Mutations in an antibody Fv against ribosomal silencing factor RsfS

The target is RsfS from a Paracoccaceae bacterium: MQEKSQKTLSTIRDCLEDNKAFDIIEIDLKGKTEEADFMLIATGSSKTQISAISQKVMIKLKKEKVLSKIEGIDNCDWVLIDAGDVILNLFKKEVRNFYDLEKFWGSSF

The starting heavy and light chains, each numbered sequentially: VH: QVQLVQSGAEVKKPGSSVKVSCKAFGGSFIALAISWVRQAPGQGLEWMGRIIPALITTNYAQKFQGRVTLIADKSTNTAYMELSSLRSEDTAVYYCAGSDAFDYFNHEAIWGQGTMVTVSS VL: DIQMTQSPSSLSASVGDRVTITCRASQGISKYLAWYQQKPEKAPKSLIYAASSLASGVPSRFSGSGSGTDFTLTISSLQPEDFATYYCQQYYSYTSTFGGGTKVEIK

Folding the sequences together gives this model.
């Protein structure tokens, strides 16, 4: 039952924590969408930190043979890493506040 | 550049549902914010809702809350708009419009060609 | 919902005229306003985003200005191909809205 998605989730979460991302939120998407099992939402302190965290996540996913895609790396205001069953959204604080993601997920899940 | 191609025209009976597709070509589907806009004959543009696939989030205009469902399928690069409990007033051209989700200040939109939905008894 | 009031609803002008269309929001929307052009039986086309930024391929005779609640689209020298309907859209709120449109007719 558990599962590759749980392992991928732990890999990304540990990488975020080890590299000092903050306001980390994990959302269970099972039964709510078929696009992924989990979403991680996190905040970085700078574009440089977001870039560094994103690259380290991609390296760890590659080592675990998890097929993944990255978007937004050029600007690093918001980076998406799509690891199939797990999606990471990594934001600067201002951008995260704009999308107000917790209102969406807090009520619906 | 991104190109949006919509499904063909539909004729529907009152009380039924319609599902219009919007397929993205030539760019990154997951990077889009996709809005749905309709236009009844001789009328202005009416915003229905938006889906952001990267965030798996939807927002709906109050008028359509409860009747419209927006769906994104990243495996086929296709967005869908489903409108239920159709009435004759729902006769309109339905557009999808995509903009770059990752640069939210840049709201330059690429529009699909439109899908005519006719609701008649 | 944030209401967008467009003025005028229609106008007639000659080629070469300076045309001004206004859009007013029922509450402050910062700079999150877009302008679109739509010709009969065609999809809308982006003209302006972020109140004043020109979309790709749009001629420089089009300009936008404003912030907060009051916004203006200006065509500095009207051309025959500018015969169209123009719409504003706020994208400040998570529920967006369009203005009612302004039909520009050539005299």
């Amino acid at each position: 039952m558990q599962e590759k998605s749980q392992k991928t989730l732990s890999t990304i979460r540990d990488c975020l924590e080890d590299n000092k991302a903050f306001d980390i939120i994990e959302i269970d998407l099972k039964g709510k969408t078929e696009e992924a099992d989990f979403m991680l939402i996190a905040t970085g302190s700078s574009k440089t930190q977001i870039s560094a965290i994103s690259q380290k996540v991609m390296i760890k996913l590659k080592k675990e043979k998890v097929l993944s895609k990255i978007e937004g790396i050029d600007n690093c205001d918001w980076v998406l890493i799509d690891a199939g069953d797990v999606i990471l959204n990594l934001f600067k604080k201002e951008v995260r506040n704009f999308y107000d993601l917790e209102k969406f997920w807090g009520s619906s899940f | 550049q991104v190109q949006l191609v919509q499904s063909g025209a539909e004729v529907k009976k009152p009380g039924s549902s319609v599902k219009v597709s919007c397929k993205a070509f030539g760019g990154s589907f997951i990077a889009l914010a996709i809005s749905w806009v309709r236009q009844a004959p001789g009328q202005g543009l009416e915003w229905m809702g938006r889906i952001i696939p990267a965030l798996i989030t939807t927002n709906y205009a109050q008028k359509f809350q409860g009747r419209v469902t927006l769906i994104a399928d990243k495996s086929t690069n296709t967005a869908y708009m489903e409108l239920s409990s159709l009435r004759s007033e729902d006769t309109a051209v339905y557009y999808c419009a995509g903009s770059d989700a990752f640069d939210y200040f840049n709201h330059e939109a690429i529009w699909g060609q439109g899908t005519m939905v006719t609701v008649s008894s | 919902d944030i209401q967008m009031t467009q003025s005028p609803s229609s106008l007639s002008a000659s080629v070469g005229d300076r045309v001004t269309i206004t859009c007013r929001a029922s509450q402050g929307i910062s700079k999150y306003l877009a302008w679109y052009q739509q010709k009969p039986e065609k999809a809308p086309k982006s003209l302006i985003y972020a109140a004043s930024s020109l979309a790709s391929g749009v001629p420089s005779r089009f300009s936008g200005s404003g912030s907060g609640t009051d916004f203006t689209l200006t065509i500095s020298s009207l051309q025959p191909e500018d015969f169209a309907t123009y719409y504003c859209q706020q994208y400040y709120s998570y529920t967006s809205t369009f203005g009612g449109g302004t039909k520009v007719e050539i005299k």

All structures and binding outcomes here are computational predictions, and none has been measured.

What happens with glutamate in place of heavy Ser28, serine in place of heavy Ala54, glycine in place of heavy Ala101 and glutamate in place of heavy Tyr104? The original residues contact target Glu71, Trp78, Leu80, Asn89, Phe98 and Tyr99. The modelled interaction gets much weaker, and the starting design remains the parent sequence. No reliable pose emerges, though lost nonpolar surface and added negative charge are plausible causes.

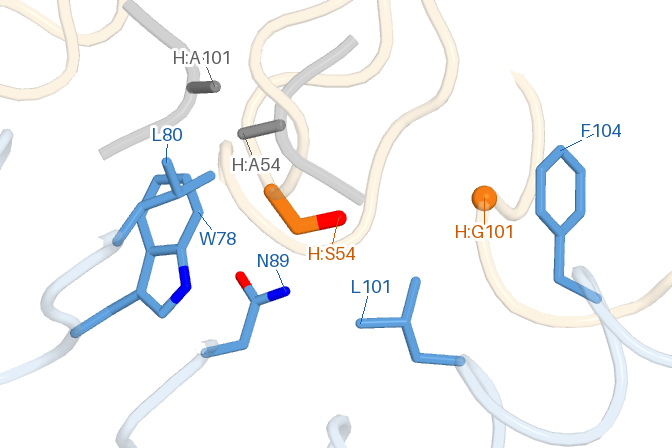
Serine in place of heavy Ala54 and glycine in place of heavy Ala101 near target Trp78, Leu80 and Asn89, with old side chains gray, new ones orange and target residues blue. Here and below, any dashes link polar atoms that lie close in one sampled model; the text follows the consensus of the predictions, so the two can differ.

Heavy Ser28 hydrogen-bonds to target Glu71, and heavy Ile30 rests against target Glu71 and Leu80. How does asparagine in place of each fare? The pair is predicted to be severely damaging. The mutant cannot be placed with confidence, so lost hydrophobic contact is only a possible explanation.

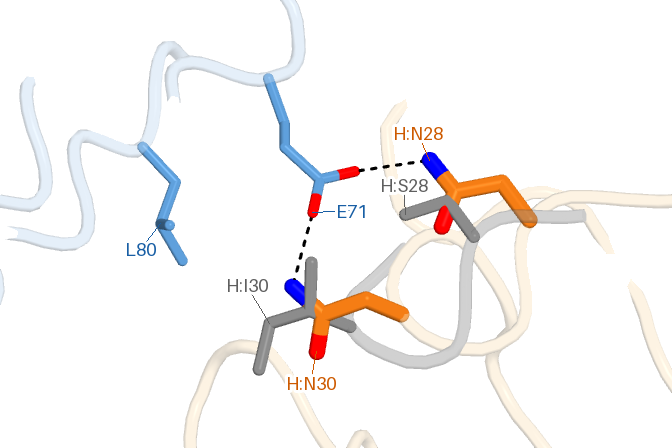
Asparagine in place of heavy Ser28 and Ile30, with target Glu71 and Leu80.

What about proline in place of heavy Thr58, which grazes target Phe104? The modelled interaction weakens. Proline makes fuller contact with that ring, so the contacts do not explain the result.

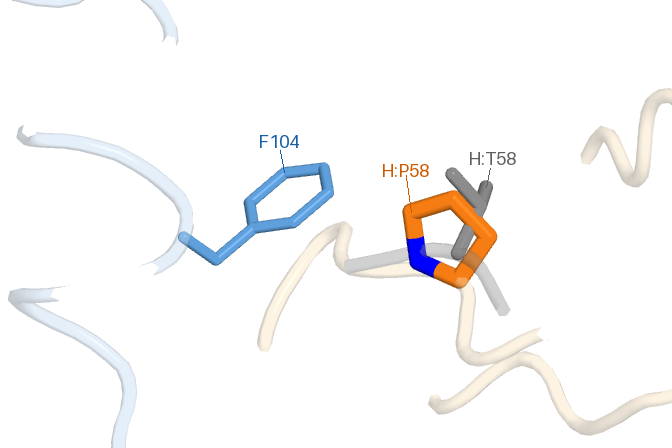
Proline in place of heavy Thr58, beside target Phe104.

Heavy Ile56, in CDR-H2, lies against target Thr33, Met39 and Trp105. What does asparagine in its place do? It is predicted to be damaging. Of those partners only Trp105 remains, and heavy Ala54 loses its backbone hydrogen bond to target Asn89. A polar amide probably suits this largely nonpolar patch poorly.

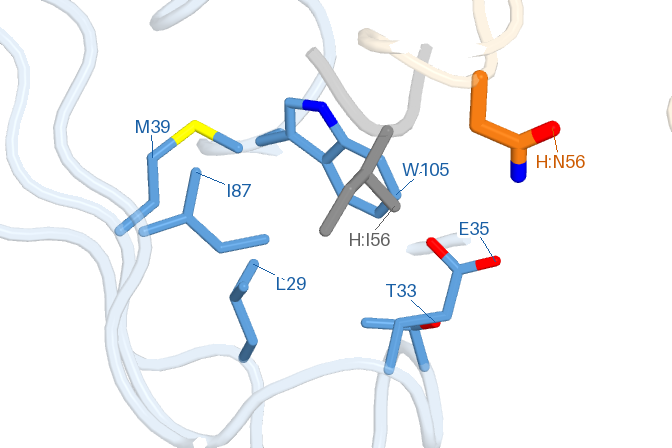
Asparagine in place of heavy Ile56, with target Thr33, Met39 and Trp105.

What follows from phenylalanine in place of heavy Ile56, on that same patch, with tyrosine in place of heavy Thr58, at the edge of target Phe104? The modelled interaction gets stronger, and this mutant becomes the parent sequence. Heavy Phe56 reaches target Leu29, Thr33, Glu35, Met39 and Ile87, heavy Tyr58 leans on target Phe104, and the heavy Leu55 backbone gains a hydrogen bond to target Trp105. The rings probably bury more surface, though neither can be credited alone.

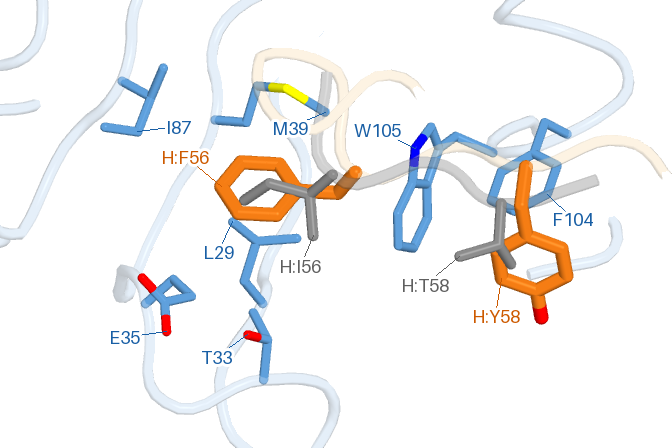
Phenylalanine in place of heavy Ile56 and tyrosine in place of heavy Thr58, with target Leu29, Met39, Ile87 and Phe104.

Heavy Leu55 nestles among target Trp78, Asn89, Phe91, Tyr99 and Leu101. Heavy Thr57 meets target Phe104, heavy Tyr104 brushes target Tyr99, and light Tyr91 has no lasting partner. What if asparagine, isoleucine, glutamine and leucine take their respective places? The combination is predicted to be damaging. Heavy Ile57 adds target Leu101, but heavy Asn55 keeps only Trp78 of leucine's cluster, a loss that likely outweighs the gain.

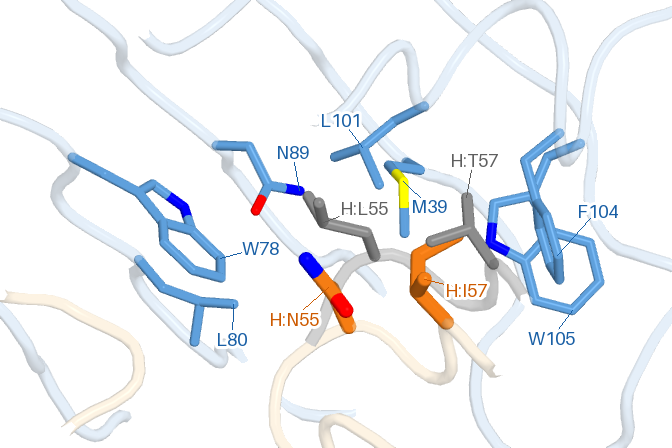
Asparagine in place of heavy Leu55 and isoleucine in place of heavy Thr57, with target Trp78, Leu101 and Phe104.

How does a mutant fare with isoleucine in place of heavy Ser28 and tryptophan in place of light Tyr94, which hydrogen-bond to target Glu71 and Asp100 respectively? Its modelled interaction is weaker. Isoleucine touches Glu71 without bonding, and tryptophan finds no stable contact. Backbone hydrogen bonds from heavy Leu55 and Ala101 also vanish, so the cost may be spread across the interface.

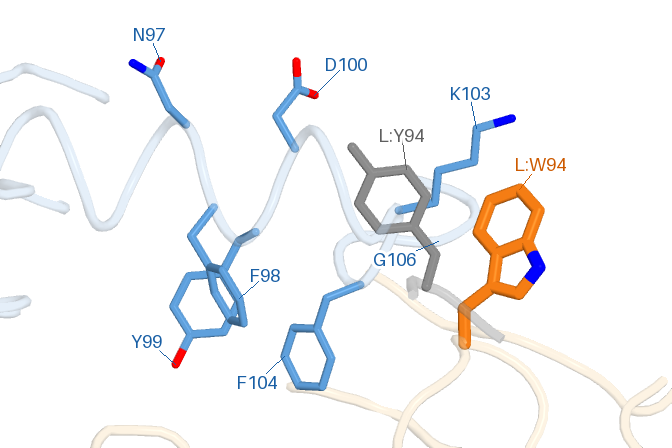
Tryptophan in place of light Tyr94, near target Asp100 and Lys103.

What does phenylalanine do in place of heavy Tyr58, the neighbor of target Phe104? It is predicted to be tolerated, with little change, and the parent sequence keeps tyrosine. The ring contact persists, suggesting that the hydroxyl matters little.

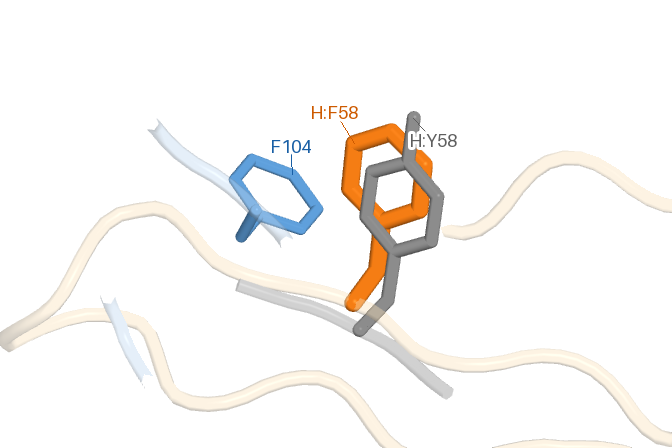
Phenylalanine in place of heavy Tyr58, beside target Phe104.

What comes of glutamate in place of heavy Ile30, isoleucine in place of heavy Leu55, tryptophan in place of light Tyr92 and serine in place of light Tyr94? The heavy residues contact target Glu71, Leu80 and the Trp78 cluster, while of the light pair only Tyr94 engages, at target Asp100. The modelled interaction gets weaker. Light Trp92 gains target Phe98, but heavy Glu30 sits near target Glu71 and Asp82, and heavy Ile55 misses target Asn89, Phe91 and Tyr99. Charge repulsion and poorer fit are both plausible.

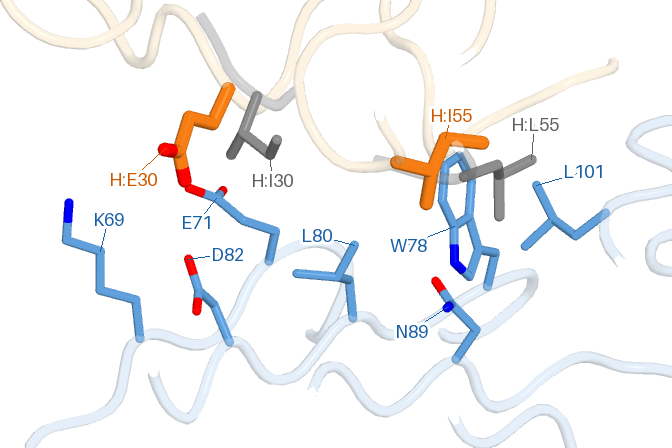
Isoleucine in place of heavy Leu55 and glutamate in place of heavy Ile30, with target Glu71, Trp78 and Asp82.

In CDR-H3, heavy Phe102 covers target Glu71, Gly72, Trp78 and Leu80. How does leucine do in its place? The mutation is predicted to be advantageous and joins the parent sequence. Leucine keeps all but Gly72, and contacts shift nearby: heavy Ser28 and Ala31 settle against target Glu71, while heavy Ile30 trades it for target Asp82. The smaller side chain may let CDR-H1 seat better.

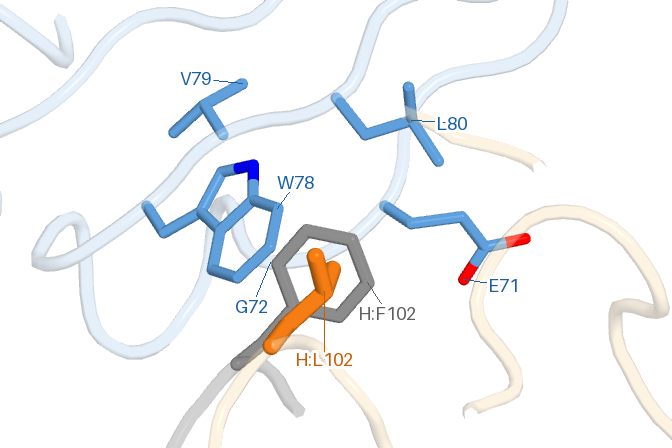
Leucine in place of heavy Phe102, with target Glu71, Trp78 and Leu80.

Heavy Ala54 touches target Leu80 and bonds through its backbone to target Asn89. What happens with isoleucine in its place, plus leucine in place of heavy Phe105, which has no regular contact? The modelled interaction becomes far weaker. Heavy Ile54 adds target Trp78, but CDR-H1 loses packing against target Glu71, and heavy Lys74 loses a hydrogen bond to target Gly84. Extra bulk may displace neighboring loops, though neither mutation is isolated.

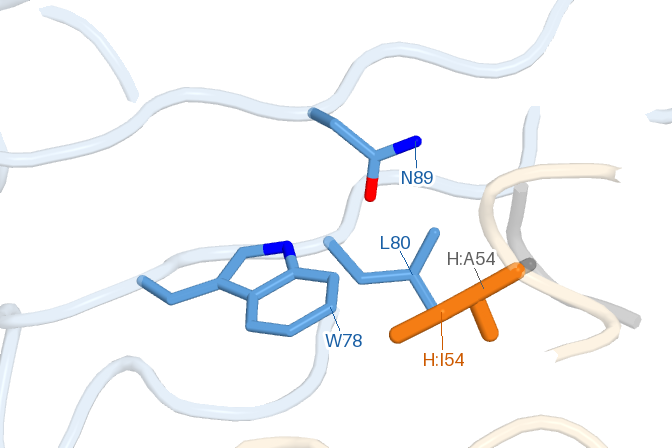
Isoleucine in place of heavy Ala54, with target Trp78, Leu80 and Asn89.

What about aspartate in place of heavy Ala54, leucine in place of heavy Ala101, phenylalanine in place of light Tyr32 and arginine in place of light Tyr92? The alanines meet target Leu80, Asn89 and Trp78, light Tyr32 meets target Phe98, and light Tyr92 lacks a consistent partner. This set is predicted to be highly damaging. The antibody docks differently, with heavy Asp54 hydrogen-bonding to target Tyr99 and light Arg92 reaching target Leu67 and Ser68. The original arrangement may not accommodate the added charge and bulk.

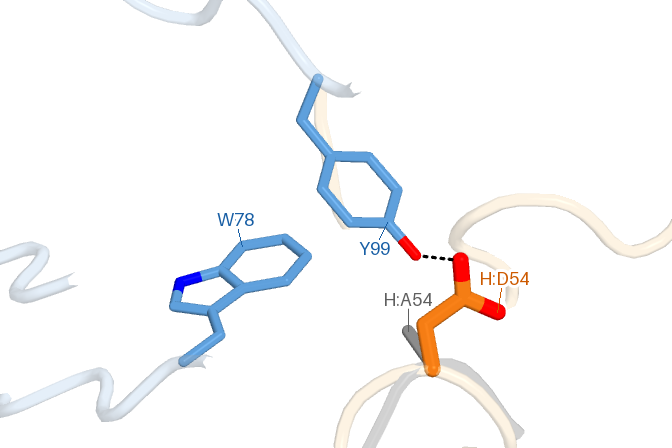
Aspartate in place of heavy Ala54 near target Trp78 and Tyr99, with the old binder overlaid on the new pose.

What results from glutamate in place of heavy Ala33, tryptophan in place of heavy Tyr104, leucine in place of heavy Phe105 and serine in place of light Tyr94? Only the tyrosines now make persistent contacts, the heavy one with target Tyr99 and the light one with target Lys103. The modelled interaction strengthens, and all four mutations enter the parent sequence. Heavy Trp104 spans target Glu94, Val95, Phe98 and Tyr99, while the other new residues touch little or nothing. Its broad ring probably suits this helical surface, although its effect is not isolated.

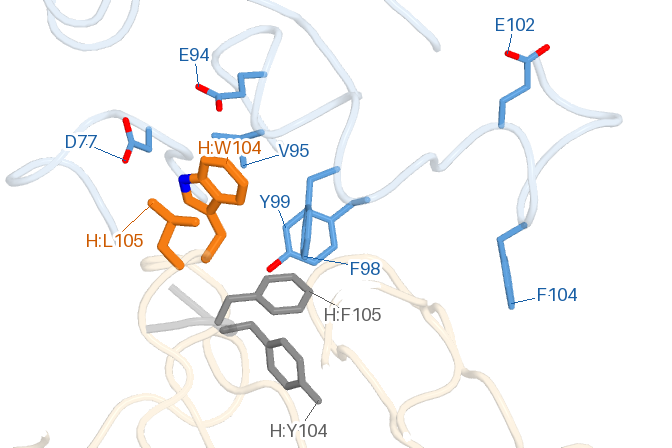
Tryptophan in place of heavy Tyr104 and leucine in place of heavy Phe105, with target Glu94, Val95, Phe98 and Tyr99.

Light Tyr91 skims target Phe98. What does phenylalanine in its place change? The modelled interaction stays about the same, and the parent sequence is retained. Contact remains marginal, so the hydroxyl probably adds little.

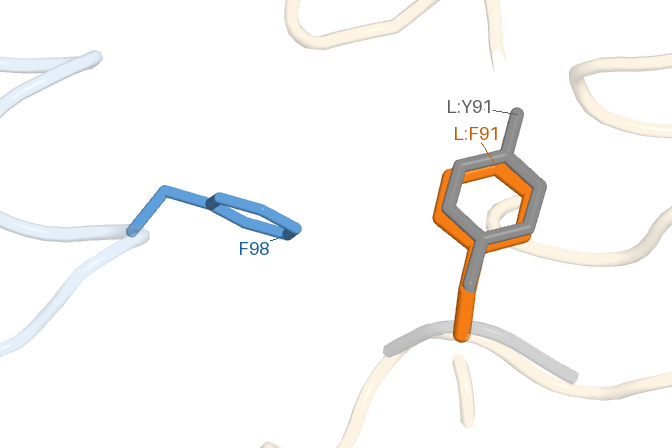
Phenylalanine in place of light Tyr91, beside target Phe98.

How about glycine in place of heavy Tyr58, which rests on target Phe104, with tyrosine in place of heavy Asp103, which just reaches target Asn75? Together they are predicted to be damaging. Heavy Tyr103 engages Asn75 more fully, but glycine gives up the aromatic contact, which may be worth more.

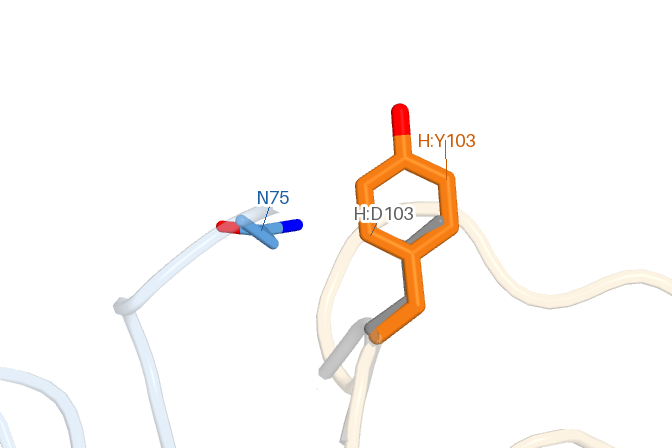
Tyrosine in place of heavy Asp103, beside target Asn75.

What happens with alanine in place of heavy Glu33, glycine in place of heavy Phe56, tyrosine in place of heavy Trp104 and asparagine in place of heavy His107? The original phenylalanine and tryptophan cover the target's Met39 patch and Phe98 helix, and the others are peripheral. The modelled interaction gets much weaker. Heavy Gly56 makes only glancing contacts, and heavy Tyr104 misses target Glu94. Uncovering the Met39 patch is likely the main cost.

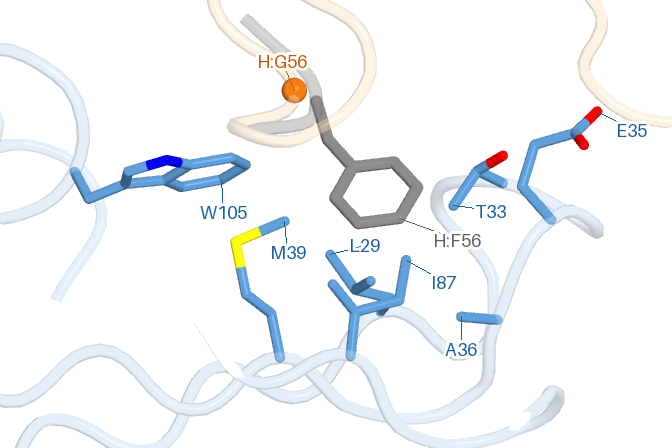
Glycine in place of heavy Phe56, with target Leu29, Met39 and Ile87.

Heavy Thr57 meets target Phe104, heavy Asn59 has no firm contact, heavy Trp104 lies along the target helix, and light Tyr92 grazes target Phe98. What if isoleucine, methionine, methionine and valine take their respective places? These mutations are predicted to be damaging. Heavy Ile57 and Met59 both contact target Phe104, but heavy Tyr58 loses it, and heavy Met104 falls short of target Glu94. The new aliphatic contacts may be poor substitutes for aromatic ones.

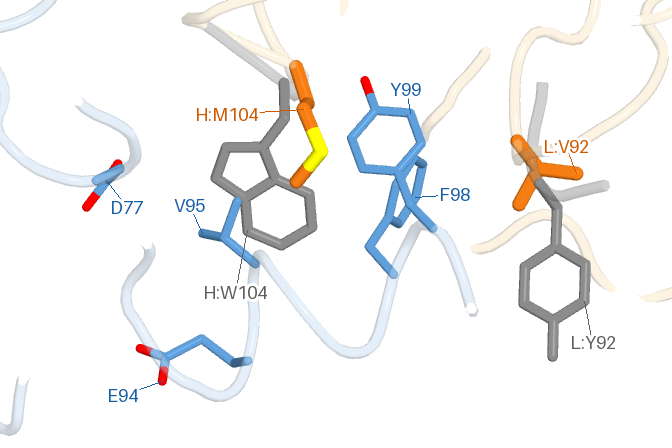
Methionine in place of heavy Trp104 and valine in place of light Tyr92, with target Glu94, Phe98 and Tyr99.

What follows from threonine in place of heavy Ser28, which bonds to target Glu71, and serine in place of heavy Leu55, in the target's Trp78 cluster? The modelled interaction weakens greatly. Threonine preserves the hydrogen bond, whereas heavy Ser55 loses target Asn89, Phe91 and Tyr99, pointing to an underfilled hydrophobic site as the likelier cause.

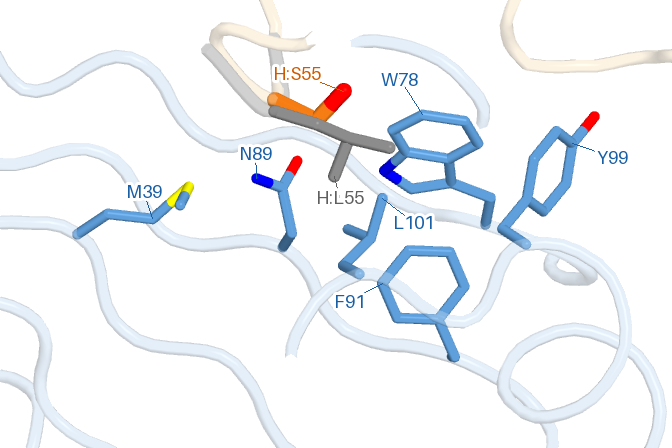
Serine in place of heavy Leu55, with target Trp78, Phe91 and Tyr99.

The best design carries heavy Glu33, Phe56, Tyr58, Leu102, Trp104 and Leu105 with light Ser94, and its confidently modelled interaction is much stronger than the starting design's: VH: QVQLVQSGAEVKKPGSSVKVSCKAFGGSFIALEISWVRQAPGQGLEWMGRIIPALFTYNYAQKFQGRVTLIADKSTNTAYMELSSLRSEDTAVYYCAGSDALDWLNHEAIWGQGTMVTVSS VL: DIQMTQSPSSLSASVGDRVTITCRASQGISKYLAWYQQKPEKAPKSLIYAASSLASGVPSRFSGSGSGTDFTLTISSLQPEDFATYYCQQYYSSTSTFGGGTKVEIK

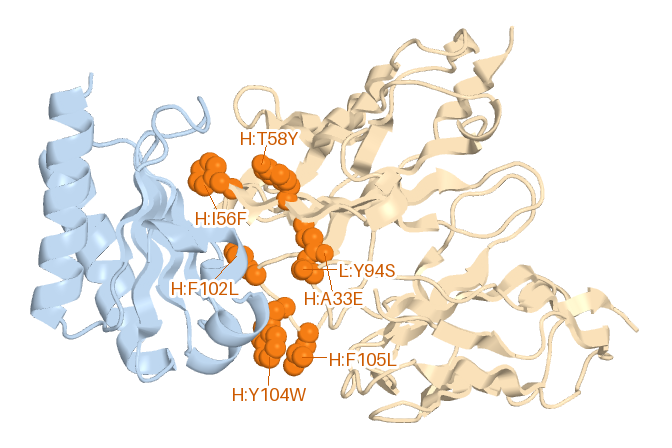
The final complex, with the target pale blue, the binder pale orange and mutated side chains as orange spheres.

The predictions favor a largely hydrophobic interface carried by the heavy chain. Heavy Leu55 fits among target Trp78, Phe91, Tyr99 and Leu101, heavy Phe56 covers the target's Met39 patch, and an aromatic ring at heavy 58 meets target Phe104. Leucine is preferred to phenylalanine at heavy 102, while tryptophan at heavy 104 appears to suit the target's Phe98 helix. Around these, the favored design keeps small residues at heavy 54 and 101, nonpolar heavy Ile30, a hydrogen bond from heavy Ser28 to target Glu71, and a salt bridge from heavy Lys74 to target Asp82.

The predictions disfavor small or polar residues at heavy 55 and 56, proline or glycine at heavy 58, bulk or charge at heavy 54, and acidic side chains facing target Glu71 and Asp82, although most of these lessons are inferred from mutations made in combination.